# Antibody Fv mutations against bacterial arsenate reductase

A loop tyrosine stands out at this site on bacterial arsenate reductase: in the starting antibody Fv, CDR-H1 and CDR-H2 gather around its ring. Nearby, the target offers a phenylalanine, a proline and a mix of acidic and basic side chains.

Target sequence: MIQIFGGRKCRATQRALRFFKDRGIEVQFRDIEIKPPSPGELDDIARSAGGFPALLDDDSPAARARGLAHLVYDAREELLRDAGLLRTPLVRPGKGQAAVGMDEKAWKLFADASKG

Starting Fv: VH: QVQLQESGPGLVKPSQTLSLTCSFSGFSLSEKYVAVGWIRQPSGKGLEWLAHILPNDRTYYNPSLKSRLTISKDTSKNQVSLKITSVTAADTAVYFCARRNLWLLSIDSWGQGTLVTVSS VL: DIQMTQSTSSLSASVGDRVTITCRASQSEEIIVNWYQQKPGKAVKLLIYWADRLESGVPSRFSGSGSGTDYTLTISSLQQEDFATYFCQQGSEPPYTFGQGTKLEIK

Structure prediction before any mutation:
């Protein structure tokens, strides 16, 4: 089972959901507008991504509307405050592993590992 | 080369205000995802985080001391200052200035520390 | 507040020994754990970040492991310059608490 954090209207999230379902892999979808990542989940994902700023979506409607990418000095705090700033989808096969955003190469590796 | 250096009074009398200054080089508090702050160590004891400040003047304080702490910065001078009011013997410690990396949430550069003794 | 506990306050070892120092967090949810080395008269040095990532310029004989509540720092072959006090620290949520420290002494 692979966990996917994202938005229902996010095209990249929809592609990730389809990618794994087409390969017969069970997905736990986590809608970030309903239940965002917990602090521990966010920390684990950031560790896989190489740092908290890597999880920011500079081009989200929220970020562009307010210029938030230029005003973010503590990425973890801002992401905990507003999950709308997350670069979705976050695709997580388990602890210590995550792909951030559109990353079909990583999704393929996760799908292959799930079958083996 | 990132360097941080503390300066302080050495000796402070009880009930007075302890003032510390950190001068640093090799980076600026105009950069994103960095913070500068203070950690202390009483003699023979562990490390205690006190405070840090971000380039946008956002401040973070240890809740156990928050009412007595004030952290501030002067970006043009590459300086950060800490004040601790109403000191007692329990505030006797080596005080370290340090840079916190907000990419990784680690303290990646430390000064050598300065001893402050609170004594009559 | 998240507490970090290093139950061993001092440890005696010889050059060449494998040394393991432990640290326990007061919560099981994932946190960021860092390890630091302190020597008298020197600036404290970051060794390991995120439990198991080696800081640049730190010798490869240092390694870290752990998750959840239990974390370790390992020195695979102790060198003379490694006699120091070692601290774990959680960096996730303020106050950013340290363990009590483990002093590594020459046997």
């Amino acid at each position: 089972m692979i966990q996917i954090f994202g938005g229902r209207k996010c095209r990249a999230t929809q592609r990730a959901l389809r990618f794994f379902k087409d390969r017969g892999i069970e997905v736990q979808f986590r809608d970030i507008e309903i239940k965002p990542p917990s602090p521990g989940e966010l920390d684990d994902i950031a560790r896989s991504a190489g740092g908290f700023p890597a999880l920011l979506d500079d081009d989200s409607p929220a970020a562009r509307a307010r210029g938030l990418a230029h005003l973010v000095y503590d990425a973890r705090e801002e992401l905990l405050r507003d999950a709308g700033l997350l670069r979705t989808p976050l695709v997580r096969p388990g602890k210590g592993q995550a792909a951030v955003g559109m990353d079909e190469k990583a999704w393929k590796l996760f799908a292959d590992a799930s079958k083996g | 080369q990132v360097q941080l250096q503390e300066s302080g009074p050495g000796l402070v009398k009880p009930s007075q205000t302890l003032s510390l200054t950190c001068s640093f080089s090799g980076f600026s508090l105009s950069e994103k995802y960095v913070a500068v702050g203070w950690i202390r160590q009483p003699s023979g004891k562990g490390l205690e985080w006190l405070a840090h400040i971000l380039p946008n003047d956002r401040t973070y304080y240890n809740p156990s001391l928050k009412s007595r702490l004030t952290i501030s910065k002067d970006t043009s001078k590459n300086q950060v200052s800490l004040k601790i009011t109403s000191v007692t013997a329990a505030d006797t410690a080596v005080y370290f200035c340090a840079r916190r990396n907000l990419w990784l949430l680690s303290i990646d550069s430390w000064g050598q520390g300065t001893l402050v003794t609170v004594s009559s | 507040d998240i507490q970090m506990t290093q139950s061993t306050s001092s440890l005696s070892a010889s050059v060449g020994d494998r040394v393991t120092i432990t640290c326990r967090a007061s919560q099981s949810e994932e946190i960021i754990v860092n390890w630091y080395q302190q020597k008298p008269g020197k600036a404290v040095k970051l060794l390991i970040y995120w439990a198991d990532r080696l800081e640049s310029g730190v010798p490869s004989r240092f390694s870290g492991s752990g998750s959840g509540t239990d974390y370790t720092l390992t020195i695979s072959s102790l060198q003379q310059e490694d006699f120091a006090t070692y601290f774990c620290q959680q960096g996730s949520e303020p106050p950013y608490t340290f363990g009590q420290g483990t002093k590594l002494e020459i046997k």

All structures and changes in binding described here come from computation, with none measured. HC and LC mark the antibody's heavy and light chains, which are numbered sequentially rather than by an antibody scheme. Each round mutates the template, meaning the best design so far, and is compared with it.

## Round 1: LC E29→F

LC E29, in CDR-L1, only grazes target S38 and G40. Phenylalanine here is expected to reduce affinity, so the template stays.

The ring finds no lasting partner. Elsewhere, LC R53 settles against target R47 and LC W50 loses contact with target G51. An acid may simply suit this peripheral position better than an unpaired hydrophobic group.

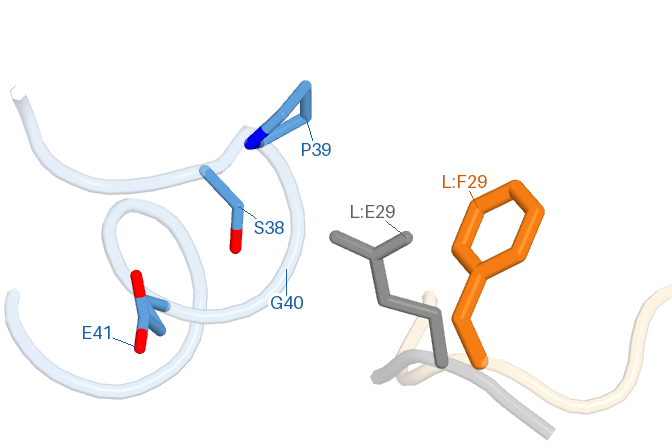
LC E29→F beside target S38, P39, G40 and E41, with the old side chain gray, the new one orange and target residues blue. These views use one predicted model apiece and draw its polar contacts as dashes; only those that persist from model to model count as bonds in the text.

## Round 2: HC L105→G

In CDR-H3, HC L105 rests against target F52. With glycine, predicted affinity is far lower, and the mutation is dropped.

The complex cannot be modelled with confidence, so the new contacts are unknown. Removing the side chain probably leaves a gap beside target F52 and may also loosen the loop.

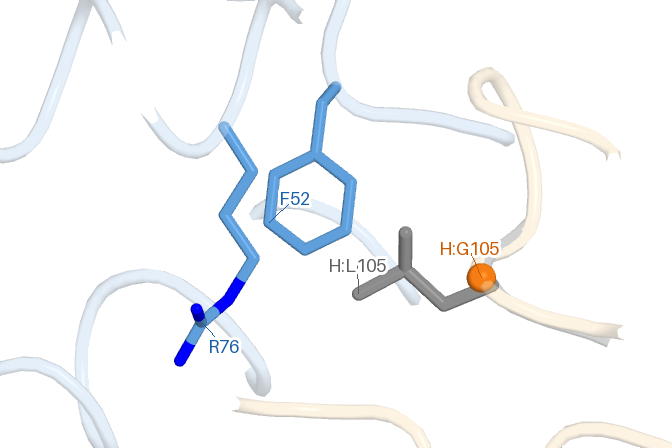
HC L105→G with target F52 and R76.

## Round 3: HC R58→L

HC R58, in CDR-H2, forms a salt bridge with target E77 but also lies near the positive charge of target R81. Leucine is predicted to diminish binding sharply, and arginine is retained.

No reliable binding geometry emerges. Leucine cannot pair with an acid, so the salt bridge is plausibly worth more than any relief from repulsion.

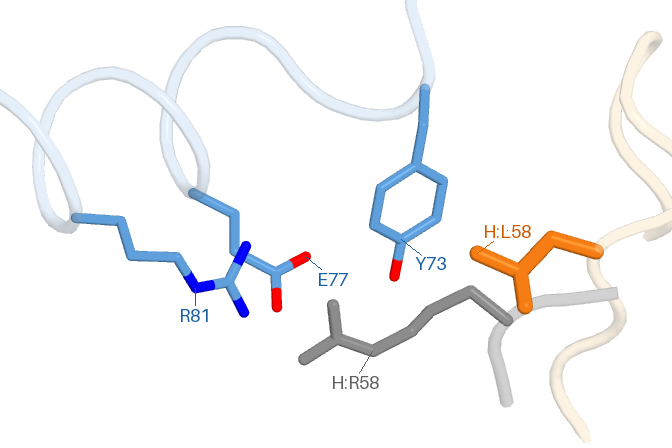
HC R58→L with target Y73, E77 and R81.

## Round 4: HC N56→S

HC N56 is one of the CDR-H2 residues surrounding target Y73, the loop tyrosine. The serine variant is expected to be a much weaker binder and is set aside.

Its placement on the target is too uncertain to interpret. The shorter side chain may support the tyrosine less well.

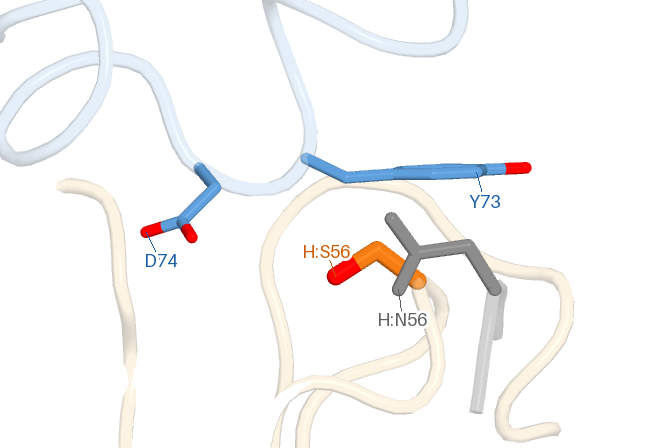
HC N56→S near target Y73 and D74.

## Round 5: HC L105→Y

HC L105, the CDR-H3 leucine against target F52, now becomes tyrosine. This is expected to enhance affinity, and the variant becomes the template.

HC Y105 still touches target F52, reaches target D74 and R76, and hydrogen bonds to D74. The ring likely preserves the hydrophobic contact while carrying a hydroxyl out to the acid.

Neighbors adjust too. HC Y33 gains a backbone-to-backbone hydrogen bond with target Y73, LC W50 meets target D43, and LC R53 leans on target R47. HC Y60 gives up its hydrogen bond to target D74, and LC W50 leaves target G51.

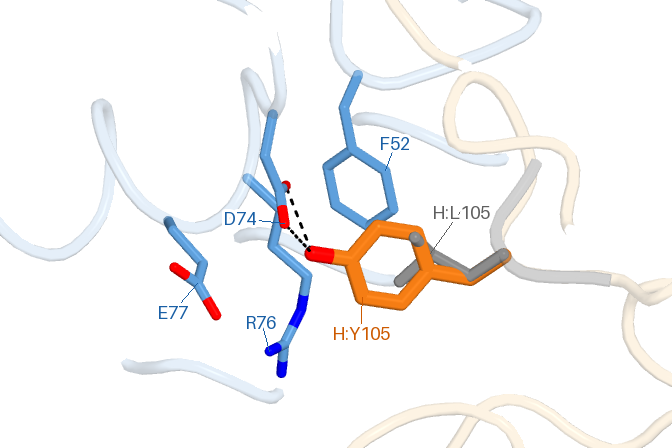
HC L105→Y among target F52, D74, R76 and E77.

## Round 6: LC E93→Y

LC E93, in CDR-L3, makes a salt bridge with target R76. Predicted affinity is higher with tyrosine, which joins HC Y105 in the template.

The new ring only brushes target P39 and R76. The salt bridge is gone, as are the contact of LC E30 with target G40 and the backbone hydrogen bond from LC W50 to target R47. These contacts do not explain the gain.

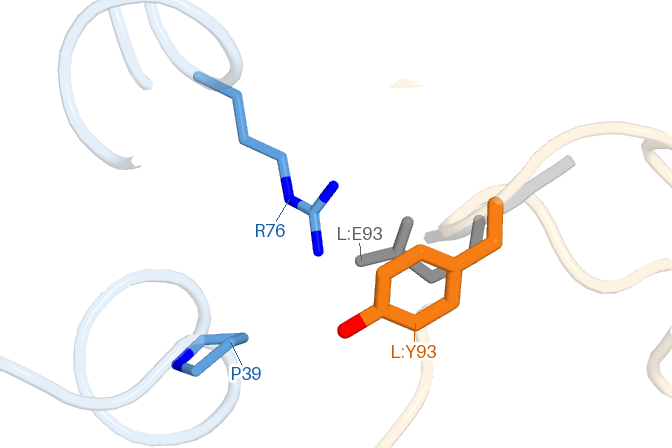
LC E93→Y with target P39 and R76.

## Round 7: HC N56→S

On the updated template, HC N56 still lies against target Y73, and serine is tried again. It is expected to hurt binding, so asparagine stays.

HC S56 keeps contact with the tyrosine, and HC R58 adds a salt bridge to target E78. The penalty is milder than in round 4, but losses on both backgrounds suggest that asparagine fits this spot better.

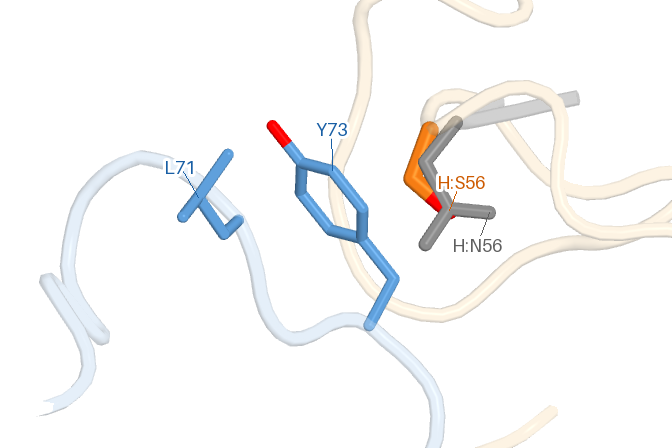
HC N56→S beside target L71 and Y73.

## Round 8: HC N56→F

The same asparagine next to target Y73 is exchanged for phenylalanine. Predicted affinity is much lower, and the template is unchanged.

HC F56 also touches target Y73, but HC Y105 no longer sits snugly against target D74. The added bulk may displace this target loop. Together with serine, the result suggests that both size and polarity matter here.

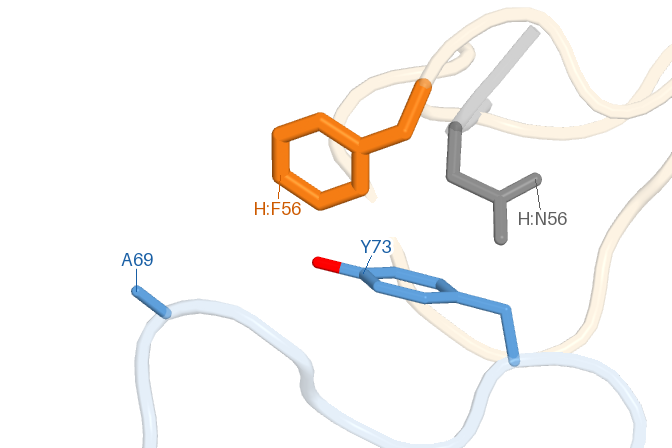
HC N56→F beside target A69 and Y73.

## Round 9: HC L104→E

HC L104, in CDR-H3, makes only glancing contact with target G50 and G51. Glutamate is expected to leave affinity about the same and is not carried forward.

HC E104 has no persistent target contact. Tolerance of such different chemistry suggests that this side chain contributes little to the interface.

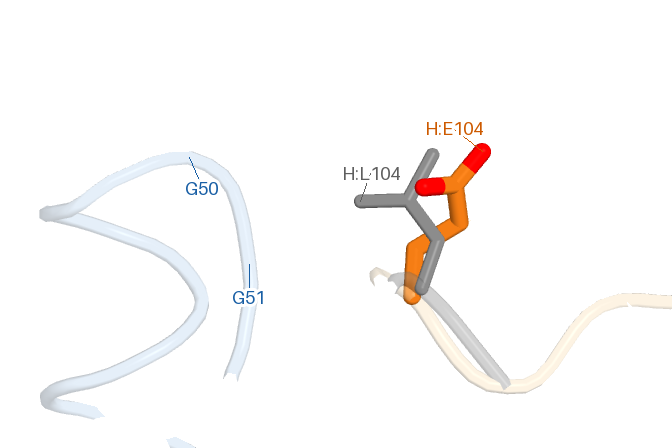
HC L104→E near target G50 and G51.

## Round 10: LC E30→D

In CDR-L1, LC E30 forms a salt bridge with target K95. Predicted binding is essentially unchanged with aspartate, and the template keeps glutamate.

LC D30 makes the same bridge. The long, flexible lysine can probably accommodate either length of acid.

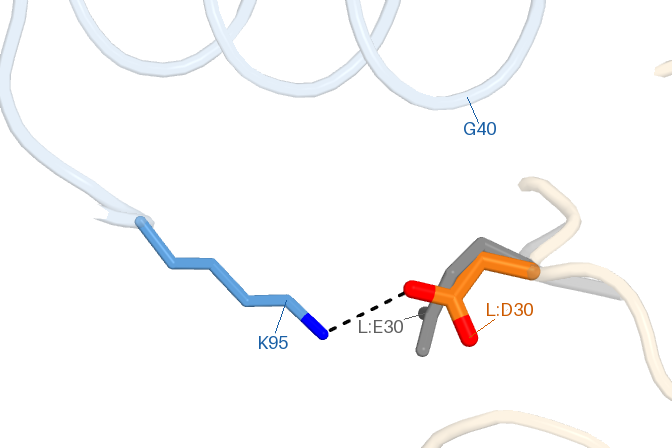
LC E30→D with target G40 and K95.

## Round 11: HC L102→Y

HC L102, in CDR-H3, sits against target D74. Tyrosine is expected to reduce affinity greatly, so leucine remains.

HC Y102 still contacts target D74, and hydrogen bonds appear from HC K32 to the target V72 backbone, HC Y60 to target D74, and HC Y105 to the target R76 backbone. However, HC Y33 loses its backbone bond with target Y73, and close packing is lost between HC Y60 and target E77 and between HC Y105 and target D74. The larger ring seems to distort the fit more than the new bonds can offset.

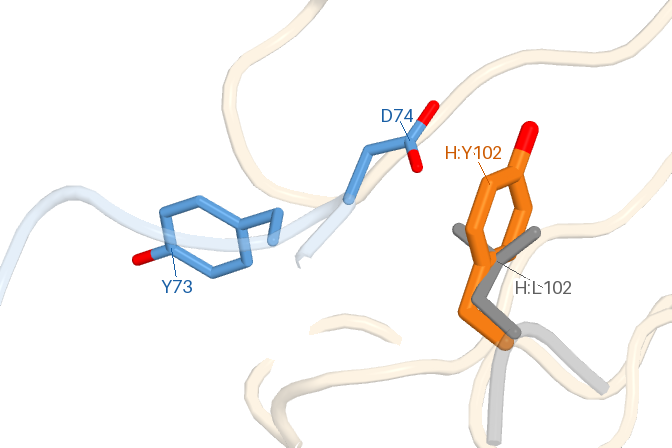
HC L102→Y next to target Y73 and D74.

## Round 12: HC Y33→K

HC Y33, in CDR-H1, nestles among target P53, V72 and Y73, with a backbone hydrogen bond to Y73. Lysine is predicted to diminish binding severely and is rejected.

HC K33 holds no stable target contact, and HC L102 comes away from target D74. New contacts of HC R58, LC E30 and LC S92, with target E78, G40 and D43 respectively, do not compensate. A flexible, charged chain is probably a poor substitute for a ring on this largely nonpolar patch.

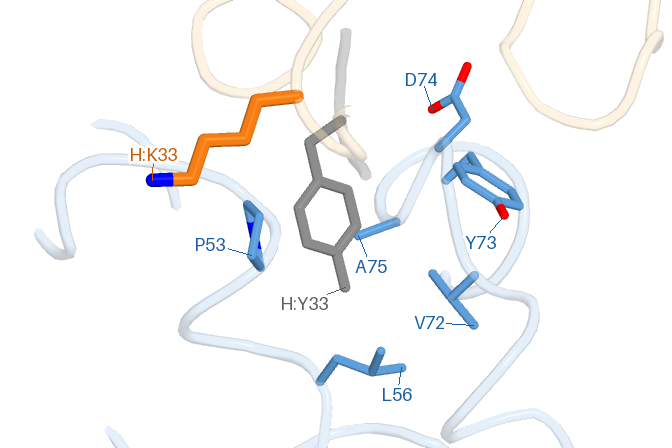
HC Y33→K with target P53, L56, V72, Y73, D74 and A75.

## Round 13: HC W103→A

HC W103, in CDR-H3, covers target G51 and P53, and its backbone hydrogen bonds to that of target F52. The alanine variant is expected to bind about equally well, and the template stays as it is.

HC A103 keeps the backbone bond and the contact with target P53. The main chain, rather than the large indole, appears to do most of the work.

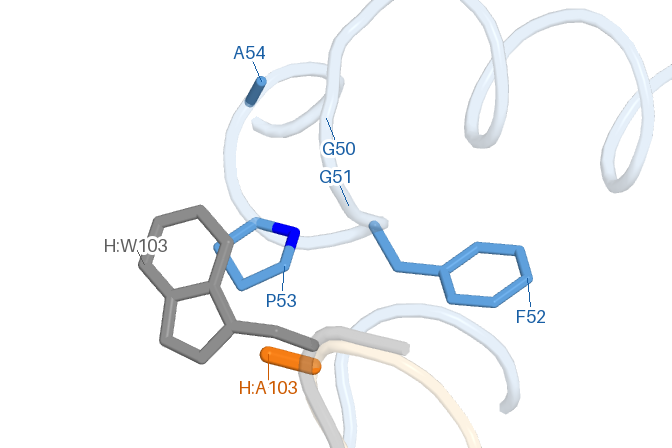
HC W103→A along target G50, G51, F52, P53 and A54.

## Round 14: HC P55→Y

HC P55, in CDR-H2, borders target Y73. Tyrosine makes little difference to predicted affinity, so proline is kept.

HC Y55 touches the same target ring and gains no other partner. There seems to be room for bulk here, but no reward for it.

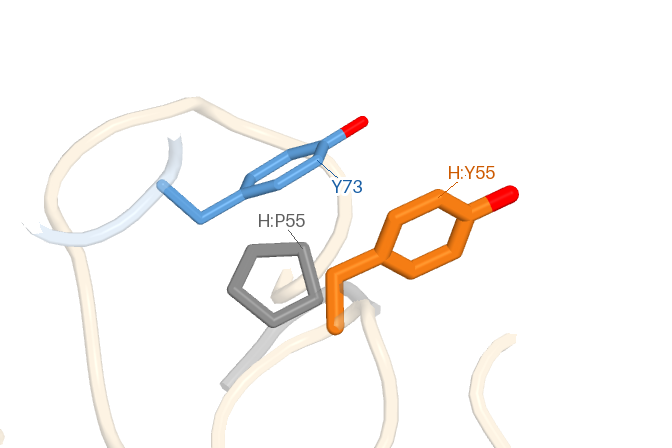
HC P55→Y beside target Y73.

## Round 15: HC L102→H

HC L102, the CDR-H3 leucine against target D74, is replaced by histidine. This is expected to hurt binding badly, and the mutation is discarded.

The modelled complex is too uncertain to show contacts. Although histidine could in principle bond to the acid, its result and that of tyrosine suggest that flat, polar-tipped rings fit this space poorly.

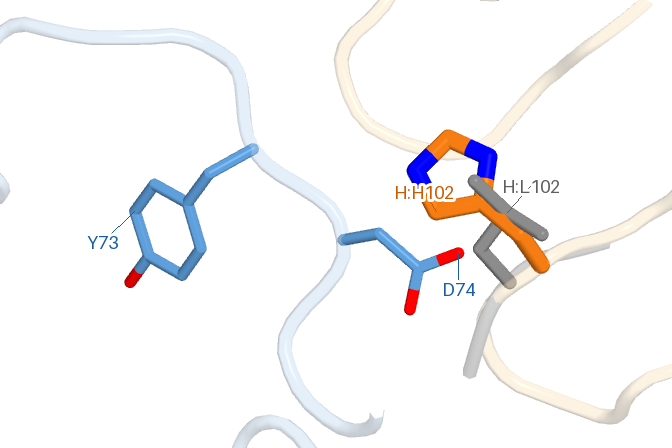
HC L102→H next to target Y73 and D74.

## HC L105→Y + LC E93→Y

The best design overall carries the mutations from rounds 5 and 6. It is expected to be a much stronger binder than the starting Fv, and its interface is modelled with moderate confidence.

Final Fv: VH: QVQLQESGPGLVKPSQTLSLTCSFSGFSLSEKYVAVGWIRQPSGKGLEWLAHILPNDRTYYNPSLKSRLTISKDTSKNQVSLKITSVTAADTAVYFCARRNLWLYSIDSWGQGTLVTVSS VL: DIQMTQSTSSLSASVGDRVTITCRASQSEEIIVNWYQQKPGKAVKLLIYWADRLESGVPSRFSGSGSGTDYTLTISSLQQEDFATYFCQQGSYPPYTFGQGTKLEIK

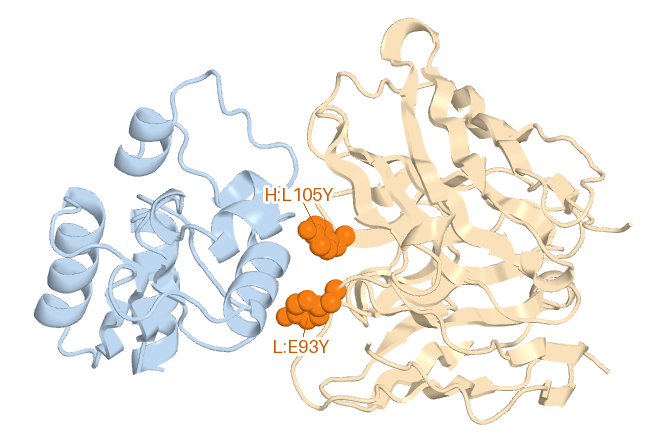
The whole final complex, with the target pale blue, the Fv pale orange, and HC Y105 and LC Y93 as orange spheres.

## What this target wants from a binder

The predictions favor a close heavy-chain fit around target F52, P53 and the stretch from V72 to E77. At HC 105 they prefer tyrosine, which both covers target F52 and hydrogen bonds to target D74. They also favor keeping aromatic HC Y33 on the nonpolar patch, mid-sized polar HC N56 beside target Y73, aliphatic HC L102 against target D74, and positive HC R58 opposite target E77.

On the light chain, tyrosine is preferred to glutamate at LC 93 for reasons that remain unclear, and either acid at LC 30 pairs with target K95. HC 55, 103 and 104 each tolerate the substitution tried, with HC 103 keeping its backbone bond to target F52.

The predictions argue against glycine at HC 105, leucine at HC 58, lysine at HC 33, serine or phenylalanine at HC 56, tyrosine or histidine at HC 102, and an unpartnered phenylalanine at LC 29.